# Side-chain swaps in a minibinder for a Providencia E3 ubiquitin ligase

The target is an E3 ubiquitin-protein ligase from Providencia, or possibly one domain of it.

Target sequence: MNNFSIGHNSNQINSINNHIGTFQLNTLWQAIEECFPPETHERANEHFNNLFSNARLQPNEQLAIFLTLQSLASPSTQSNFRTGYYSGTNTVTCTIDTFRQNGSMCMDIPLIERDYHAEHLNFALNSWVNNAPIGENRNEAADIIQRCFAQNSDNIDLSNQNISSLPTFLPPNLRSLNVANNQLTSLPIFSDSLITLNLSHNQLTSLSSLPEDLERLNIANNQLTNLPRLPLYMVSLQANNNQLTNMPMLPYALSDLNVSNNQLTYLQTSQTPLITLDISHNQFTQLPYLPPTLRELYASHNPLVNSPIIPAGLDSDL

Starting minibinder sequence: MRERFREHLDEFAEIHEEDEDLPQEYRDEFNEFVFLMHQNPDDDEELEEVLEDMDEFFEELRNR

Predicted structure:
């Protein structure tokens, strides 16, 4: 069932039949040809023609060919290729943004949600394993991810896998992800379902946005110089052993904060119910405000200019 | 109760963003409620009492 439509800043365009004449197909190809590096044009054109003119393709084959087209695009234009699942119709909509007047091409593939996720994950894992740098074996990590999906688990432990990146697609609805002790320098976009995320002991130099519902984040032992806005519901942050010179606004629910072994001179704490605060091995010349909720303070190895006054009952290393 | 607590977090963040003159004692009081919510997470009766006190706190704050 090869249905597709072409949109251009306006109304939905419905497919009229399952095959297109060579002239129309060439016109559509020319609208997206610049998405692809010149060395991939012939292969991308073959996949494009197969996808849009082969009425014998099964739905999973249509999705696989679309994902192949996306993978052949230049890194800067891969975001022009998108998939979205619509539960009301049990369809996957594949969309390609064109370079002409903000138009787009759309194709609807009849797949139930689990088949969409299974095919997308299988493609992402195969591509990820096949693109591994020399000497990096991703097969065990891929098996772990595949088993998580097969078992409908919401927890993945990929710690100590000696991997340099993650696949572009992970099982949906993950609540917990551990990728500690790897060689990660970049991250995919994570699902907003994540509650616990461990990125510690990697080689990250920056973070983009974080999952909105995140409660526990461990980013210790990376090379971070700054952090993005922290999610409102965070309860625990381990950000020790980085190169931070500042912190974003601390979330109102934060109770455990470790920012030891950074380059901080200032920390605004008046808006947080901190229970445990570790600011040791930083550049503070004076202590931040100590909230009345605080029970443990680690502040040693800072150039404090005056003897700080520690409230009675506060356990401190000073 | 987790959803109701998150609603209070959302509301306080919005109020704090909009009122730069919010006195520190209101922030301290809110922080005490958050602290109490973390102390005994399995005691539903105690958590409900805290949530009721938070309702009263927000009523005072809105009428400010």
């Amino acid at each position: 069932m090869n249905n597709f439509s072409i949109g251009h800043n306006s109304n939905q365009i419905n497919s009229i039949n399952n095959h297109i004449g060579t002239f129309q197909l060439n016109t559509l190809w020319q609208a997206i040809e610049e998405c692809f590096p010149p060395e991939t044009h012939e292969r991308a054109n073959e996949h494009f023609n197969n996808l849009f003119s082969n009425a014998r393709l099964q739905p999973n084959e249509q999705l696989a060919i679309f994902l192949t087209l996306q993978s052949l695009a230049s890194p800067s234009t891969q975001s022009n290729f998108r998939t979205g699942y619509y539960s009301g119709t049990n369809t996957v909509t594949c969309t390609i943004d064109t370079f002409r007047q903000n138009g787009s091409m759309c194709m609807d593939i009849p797949l139930i949600e689990r088949d969409y996720h299974a095919e997308h994950l299988n493609f992402a894992l195969n591509s990820w394993v096949n693109n591994a740098p020399i000497g990096e074996n991703r097969n065990e990590a891929a098996d772990i991810i595949q088993r998580c999906f097969a078992q409908n688990s919401d927890n993945i432990d990929l710690s100590n896998q000696n991997i340099s990146s993650l696949p572009t697609f992970l099982p949906p609805n993950l609540r917990s992800l551990n990728v500690a002790n790897n060689q990660l320098t970049s991250l995919p976009i994570f699902s907003d379902s994540l509650i616990t995320l461990n990125l510690s002991h990697n080689q990250l130099t920056s973070l983009s946005s974080l999952p909105e519902d995140l409660e526990r984040l461990n980013i210790a032992n990376n090379q971070l110089t700054n952090l993005p806005r922290l999610p409102l519901y965070m309860v625990s942050l381990q950000a020790n052993n980085n190169q931070l010179t500042n912190m974003p606004m601390l979330p109102y629910a934060l109770s455990d904060l470790n920012v030891s072994n950074n380059q901080l001179t200032y920390l605004q704490t008046s808006q947080t119910p901190l229970i445990t605060l570790d600011i040791s091995h930083n550049q503070f010349t004076q202590l931040p405000y100590l909230p009345p909720t605080l029970r443990e303070l680690y502040a040693s190895h800072n150039p404090l200019v005056n003897s700080p006054i520690i409230p009675a009952g506060l356990d401190s290393d000073l | 109760m987790r959803e109701r607590f998150r609603e209070h977090l959302d509301e306080f963040a919005e109020i704090h963003e909009e009122d730069e003159d919010l006195p520190q004692e209101y922030r301290d009081e809110f922080n005490e409620f958050v602290f109490l919510m973390h102390q005994n997470p399995d005691d539903d009766e105690e958590l409900e009492e805290v949530l009721e006190d938070m309702d009263e706190f927000f009523e005072e704050l809105r009428n400010r």

All structures and effects described here are computed predictions, and none has been checked by experiment.

## The two helices along the target loops

Round 1 makes two swaps in helix 1 of the starting design, L9->M and H16->K. Binder L9 lies against the target's Y233, Y252 and A253, while H16 rests on target Y252 and hydrogen bonds to it and to Q271. The pair is predicted to weaken binding, so the starting design remains the template, the best design so far and the basis for the next round. The variant cannot be placed reliably on the target. Flexible side chains may fit around Y252 less well than a branched leucine and a flat histidine ring, but neither swap can be blamed individually.

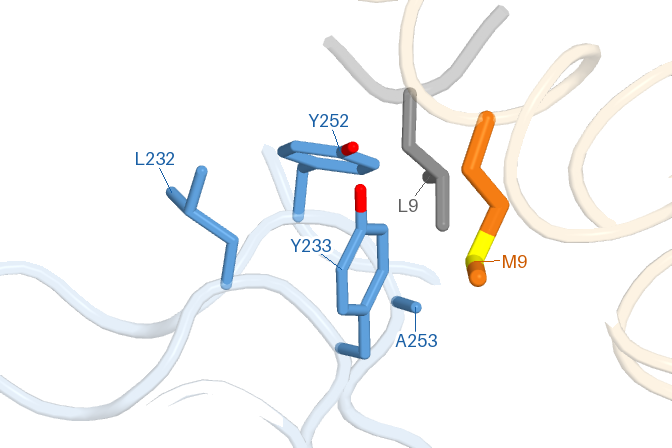
The L9->M swap beside target Y233, Y252 and A253, with the old side chain in gray, the new one in orange and target residues in blue. These views use one predicted model apiece and draw its polar contacts as dashes; the discussion ignores those that don't recur across predictions.

Round 2 turns to helix 2 with R27->L and H38->Q. The arginine leans on target Q271, and the histidine touches target V235 and hydrogen bonds to the backbone of A253. Together the swaps are predicted to strengthen binding greatly, and both enter the template. L27 now meets target S270, as does the side chain of binder Q24, while Q38 keeps the backbone bond but leaves V235. Binder R2 also no longer sits near the like-charged target R175. A compact, uncharged residue at 27 may seat the helix better, and relief of repulsion may help, though the credit cannot be divided between the swaps.

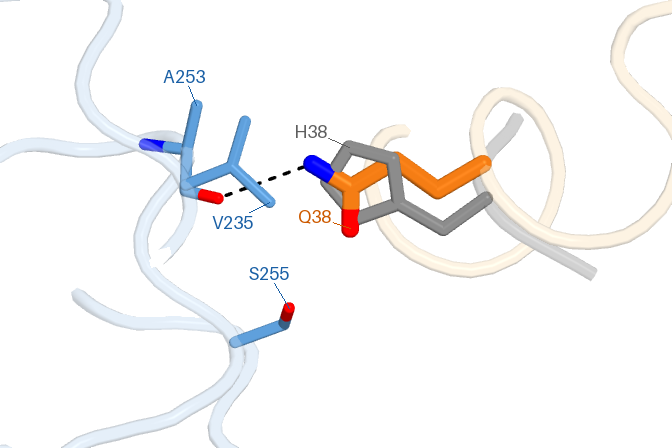
The H38->Q swap with target V235, A253 and S255.

Round 3 combines H16->M with V34->W. In the template, H16 lies against and hydrogen bonds to target Y252, and V34 sits against target A253 and P273. Predicted binding is much weaker, and the swaps are dropped. No dependable binding arrangement emerges. Methionine cannot reproduce the histidine's hydrogen bonding, and tryptophan may be too large for the valine's space, so either could be responsible.

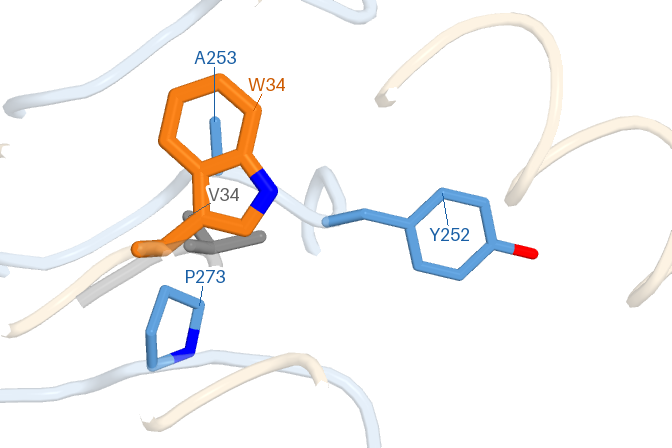
The V34->W swap with target Y252, A253 and P273.

Round 4 tests N31->S alone. This helix 2 asparagine hydrogen bonds to the target backbone at S270 and T272 and lies against T272 and P273. The swap is predicted to strengthen binding, and S31 joins the template. Serine retains only the T272 backbone bond and the contact with P273. Since the design improves while giving up contacts, a smaller side chain probably fits more comfortably against this loop.

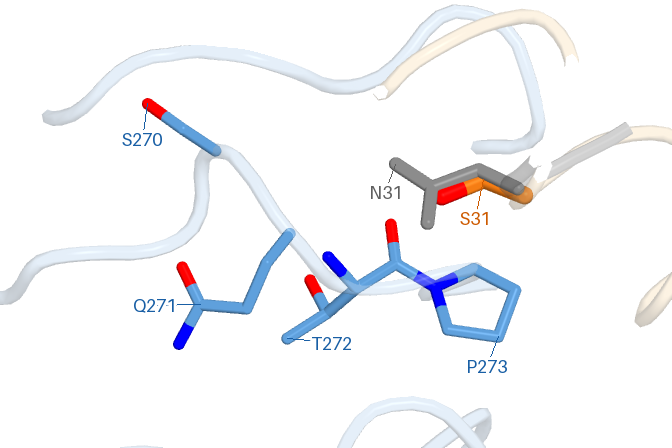
The N31->S swap along the target loop from S270 to P273.

Round 5 makes the swap R6->K in helix 1, where the arginine forms salt bridges with target D213 and E215 and rests on Y233. Predicted binding is essentially unchanged, and the template keeps R6. Lysine stays against Y233 but forms neither salt bridge. These charge pairs therefore seem to contribute little, as often happens where water competes for them.

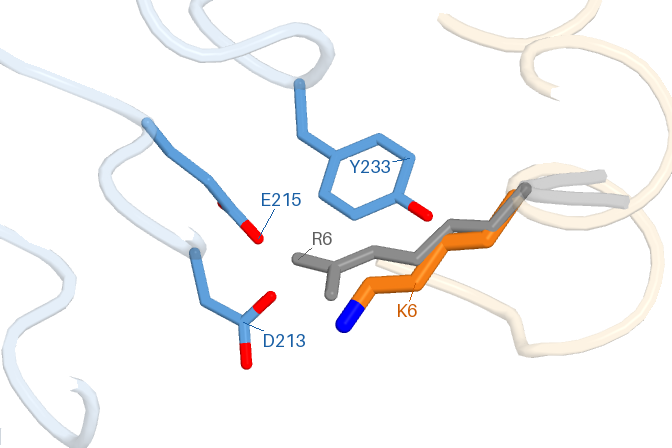
The R6->K swap with target D213, E215 and Y233.

Round 6 pairs R6->S with V34->I, replacing the arginine at target D213, E215 and Y233 and the valine at target A253 and P273. This combination is predicted to weaken binding sharply and is not retained. S6 still touches Y233, without the salt bridges, and I34 has the valine's partners. Elsewhere, binder L9 reaches target L232, D10 no longer lies against target Y233, and S31 loses its bond to the target backbone. Lysine gave up the same salt bridges at no apparent cost, so likelier causes are the shortness of serine or the extra bulk of isoleucine.

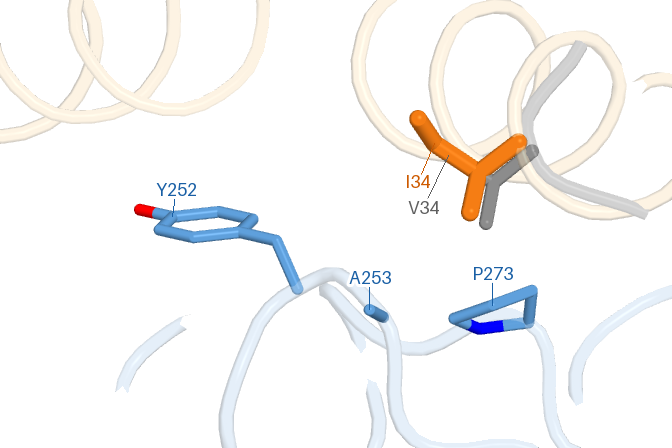
The V34->I swap with target Y252, A253 and P273.

## Helix 2 near target residues 289 to 295

Round 7 introduces D28->M and F35->Y. Binder D28 hydrogen bonds to target Y289 and touches P292, while F35 lies against target I275 and T293. The prediction is for weaker binding, so the template stands. Y35 preserves the phenylalanine's contacts and adds a hydrogen bond to target R295, whereas M28 touches target S270 and Y289 without the aspartate's hydrogen bond.

The changes spread along the binder. Q24 loses its bond to the target's S270 backbone and its contact with Y289, L9 trades target Y252 for L232, and L27 and F30 pick up target Q271 and Y252, respectively. Losing the short polar residue at 28 may shift the binder, although this round cannot separate the two swaps.

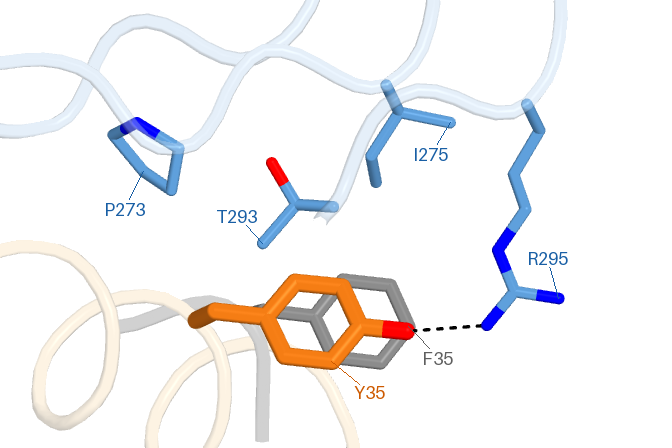
The F35->Y swap with target P273, I275, T293 and R295.

Round 8 tries E32->M at a helix 2 glutamate that only grazes target P292 and T293. The swap leaves predicted binding about level and is not adopted. Methionine settles against T293, but this peripheral contact seems too minor to matter alone.

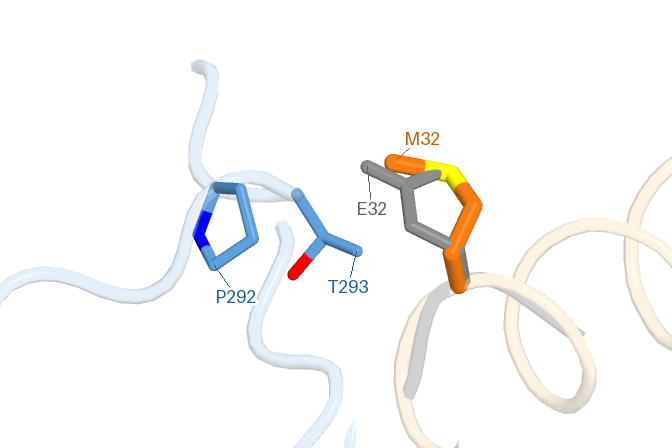
The E32->M swap with target P292 and T293.

Round 9 makes the neighboring swaps S31->A and E32->Y. The serine bonds to the backbone of target T272 and touches P273, and the glutamate lies at the fringe of target P292 and T293. Again no appreciable change in binding is predicted, and neither swap is kept. A31 maintains contact with P273 without the hydrogen bond, and Y32 merely brushes T293. Unless the two effects cancel, small size appears to matter more at position 31 than the serine hydroxyl.

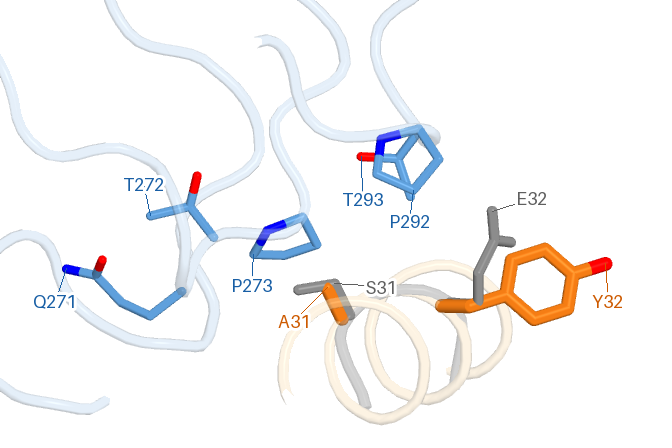
The S31->A and E32->Y swaps with target T272, P273, P292 and T293.

## Helix 3 and contacts with the target tyrosines

Round 10 applies E46->A to a helix 3 residue with no persistent partner on the target. Binding is predicted to stay much the same, and the template is unchanged. Alanine makes no lasting contact either, as expected for a position outside the interface.

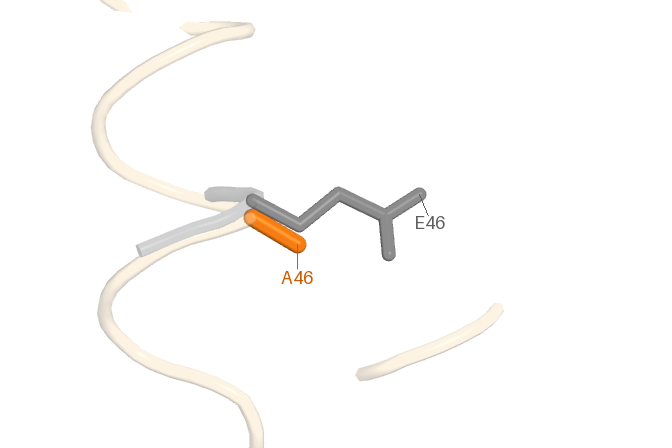
The E46->A swap, with no target residue near enough to draw.

Round 11 returns to helix 1 with D10->L. The aspartate lies against target Y233 and hydrogen bonds to it. The effect on predicted binding is negligible, so D10 stays. Leucine contacts target L232 instead. Either the new hydrophobic contact offsets the lost bond, or neither interaction contributes much.

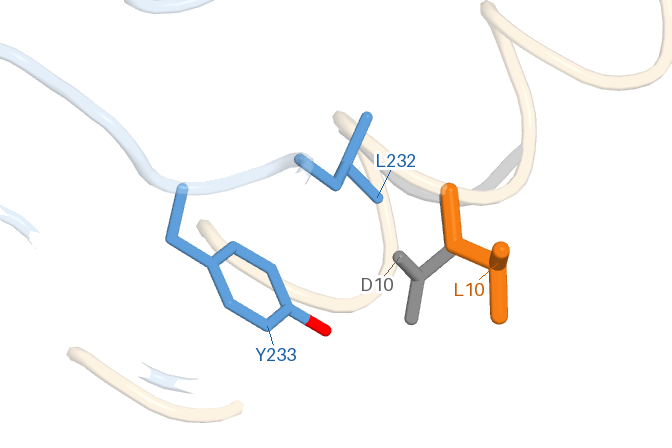
The D10->L swap with target L232 and Y233.

Round 12 tests D28->Y by itself, replacing the aspartate that bonds to target Y289 and touches P292. Tyrosine here is predicted to weaken binding and is discarded. Like methionine, it lies against target S270 and Y289 without the hydrogen bond. Much of the rearrangement from round 7 recurs: binder Q24 loses its S270 backbone bond and Y289 contact, L9 moves from target Y252 to L232, and F30 meets Y252. Binder F35 also reaches target P273. The repetition suggests that a short hydrogen bond acceptor at 28 helps position the binder, and that bulky replacements disturb it.

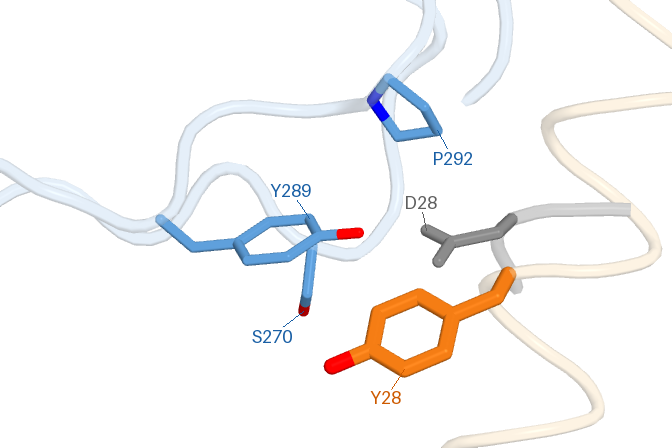
The D28->Y swap with target S270, Y289 and P292.

## The margins of helices 1 and 2

Round 13 brings together R6->K, E32->M and Q39->E. R6 contacts target D213, E215 and Y233, E32 skims target P292 and T293, and Q39, in helix 2, makes faint contact with target I275. The three swaps are predicted to strengthen binding, and all pass into the template. K6 rests on Y233 without salt bridges, M32 lies against T293, and E39 has no stable partner. The first two were each neutral alone, so the gain may come from Q39->E or from small effects adding up. The contacts do not explain it.

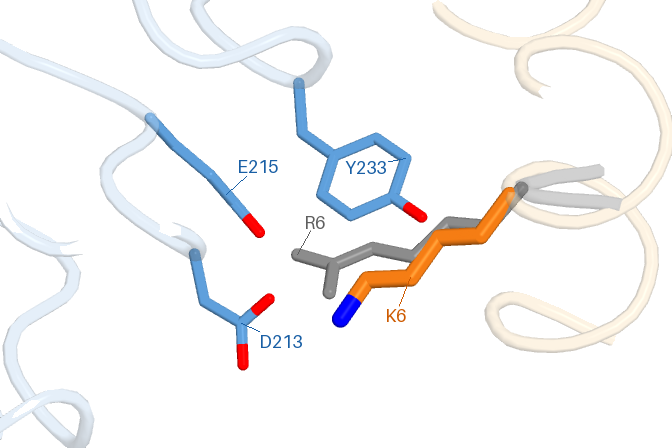
The R6->K swap, one of this round's three, with target D213, E215 and Y233.

Round 14 reverses a charge with E3->R, at a helix 1 position that does not consistently reach the target. Predicted binding holds steady, and the swap is set aside. Arginine finds no regular partner either, which probably explains why the charge here makes so little difference.

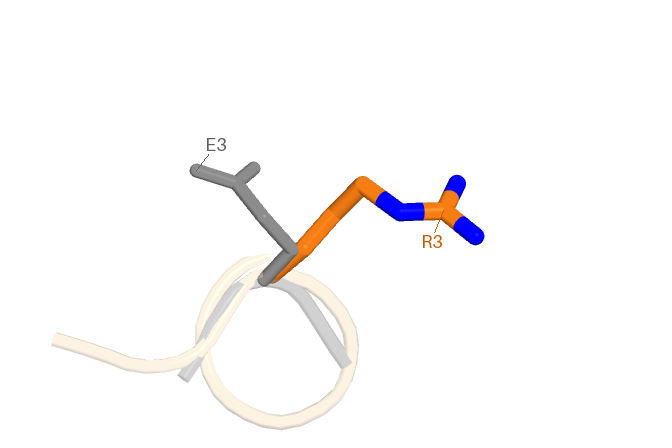
The E3->R swap, with no target residue within drawing range.

Round 15 couples K6->I with F30->A. The lysine rests on target Y233, while the phenylalanine, in helix 2, only lightly contacts target Y252. A large loss of binding is predicted, and the template keeps both original residues. I6 still touches Y233, and A30 has no sustained target contact. Binder D10 no longer lies against Y233, S31 moves its backbone bond from target T272 to Q271, H16 gains contact with Q271, and Q24 gains a hydrogen bond to target S270. F30 may brace the binder's own helices, or position 6 may need a long, flexible side chain, which would also fit round 6. The paired swaps leave both explanations open.

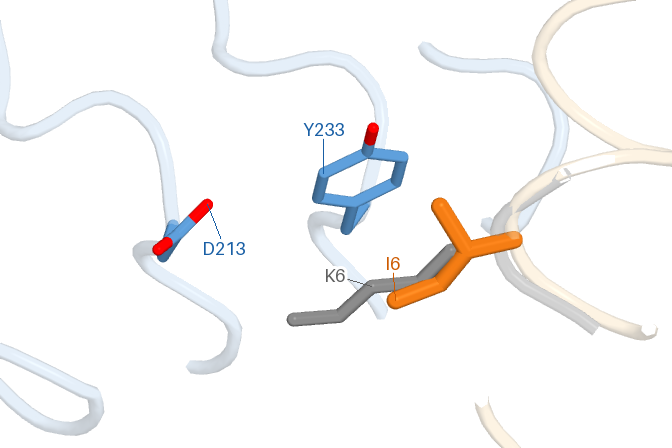
The K6->I swap with target D213 and Y233.

Round 16 makes the swaps D10->A and Y26->D. D10 touches and hydrogen bonds to target Y233, whereas Y26, in helix 2, has no consistent target contact. The pair is predicted to neither strengthen nor weaken binding noticeably, and is not carried forward. A10 just reaches target L232, and D26 remains unengaged. Binder A13 loses contact with L232, while Q24 gains a hydrogen bond to target S270. Taken with round 11, this suggests that the bond from D10 to Y233 is dispensable.

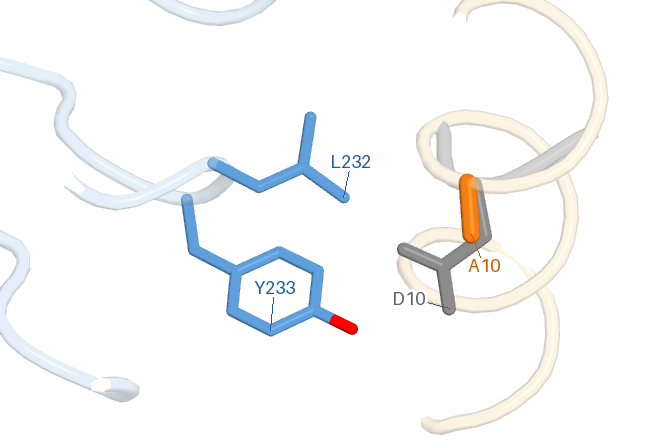
The D10->A swap with target L232 and Y233.

## The assembled interface

The best design overall is the template from round 13, carrying R6->K, R27->L, N31->S, E32->M, H38->Q and Q39->E. It is predicted to bind far more strongly than the starting design, and its interface is modelled with confidence.

Final sequence: MRERFKEHLDEFAEIHEEDEDLPQEYLDEFSMFVFLMQENPDDDEELEEVLEDMDEFFEELRNR

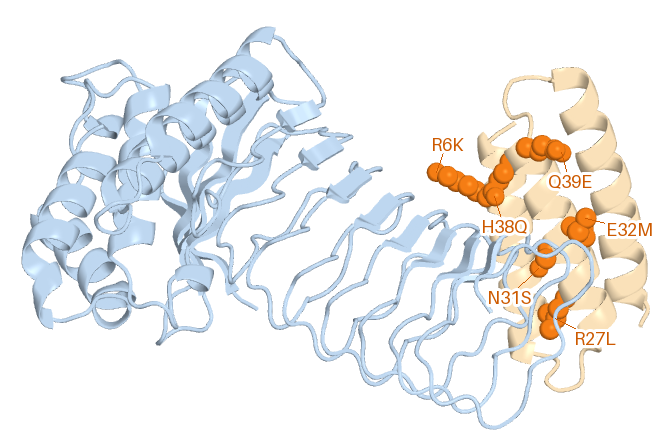
The whole final complex, with the target in pale blue, the binder in pale orange and side chains that differ from the start as orange spheres.

The predictions favor a binder that lays two helices across the target's loops. On helix 1, L9, F12, A13 and H16 gather around target Y252, supplying hydrophobic surface and a hydrogen-bonding ring. L9 and H16 are best left intact, although they were changed only in paired swaps. Position 6, against target Y233, accepts arginine or lysine without needing salt bridges, while designs with serine or isoleucine there, each with a second swap, fare much worse.

On helix 2, the predictions favor polar Q24 and short, acidic D28 at target S270 and Y289, with a small residue at 31 against P273. V34 and F35 provide hydrophobic contact with target A253, P273, I275 and T293. Leucine at 27 and glutamine at 38, which bonds to the target's A253 backbone, are favored as a pair, and K6, M32 and E39 as a group. Binder positions 3, 10, 26, 32 and 46 tolerate the swaps tried. The clearest thing to avoid is a bulky replacement for D28, with enlarging V34 or trimming F30 also suspect on the evidence of paired swaps.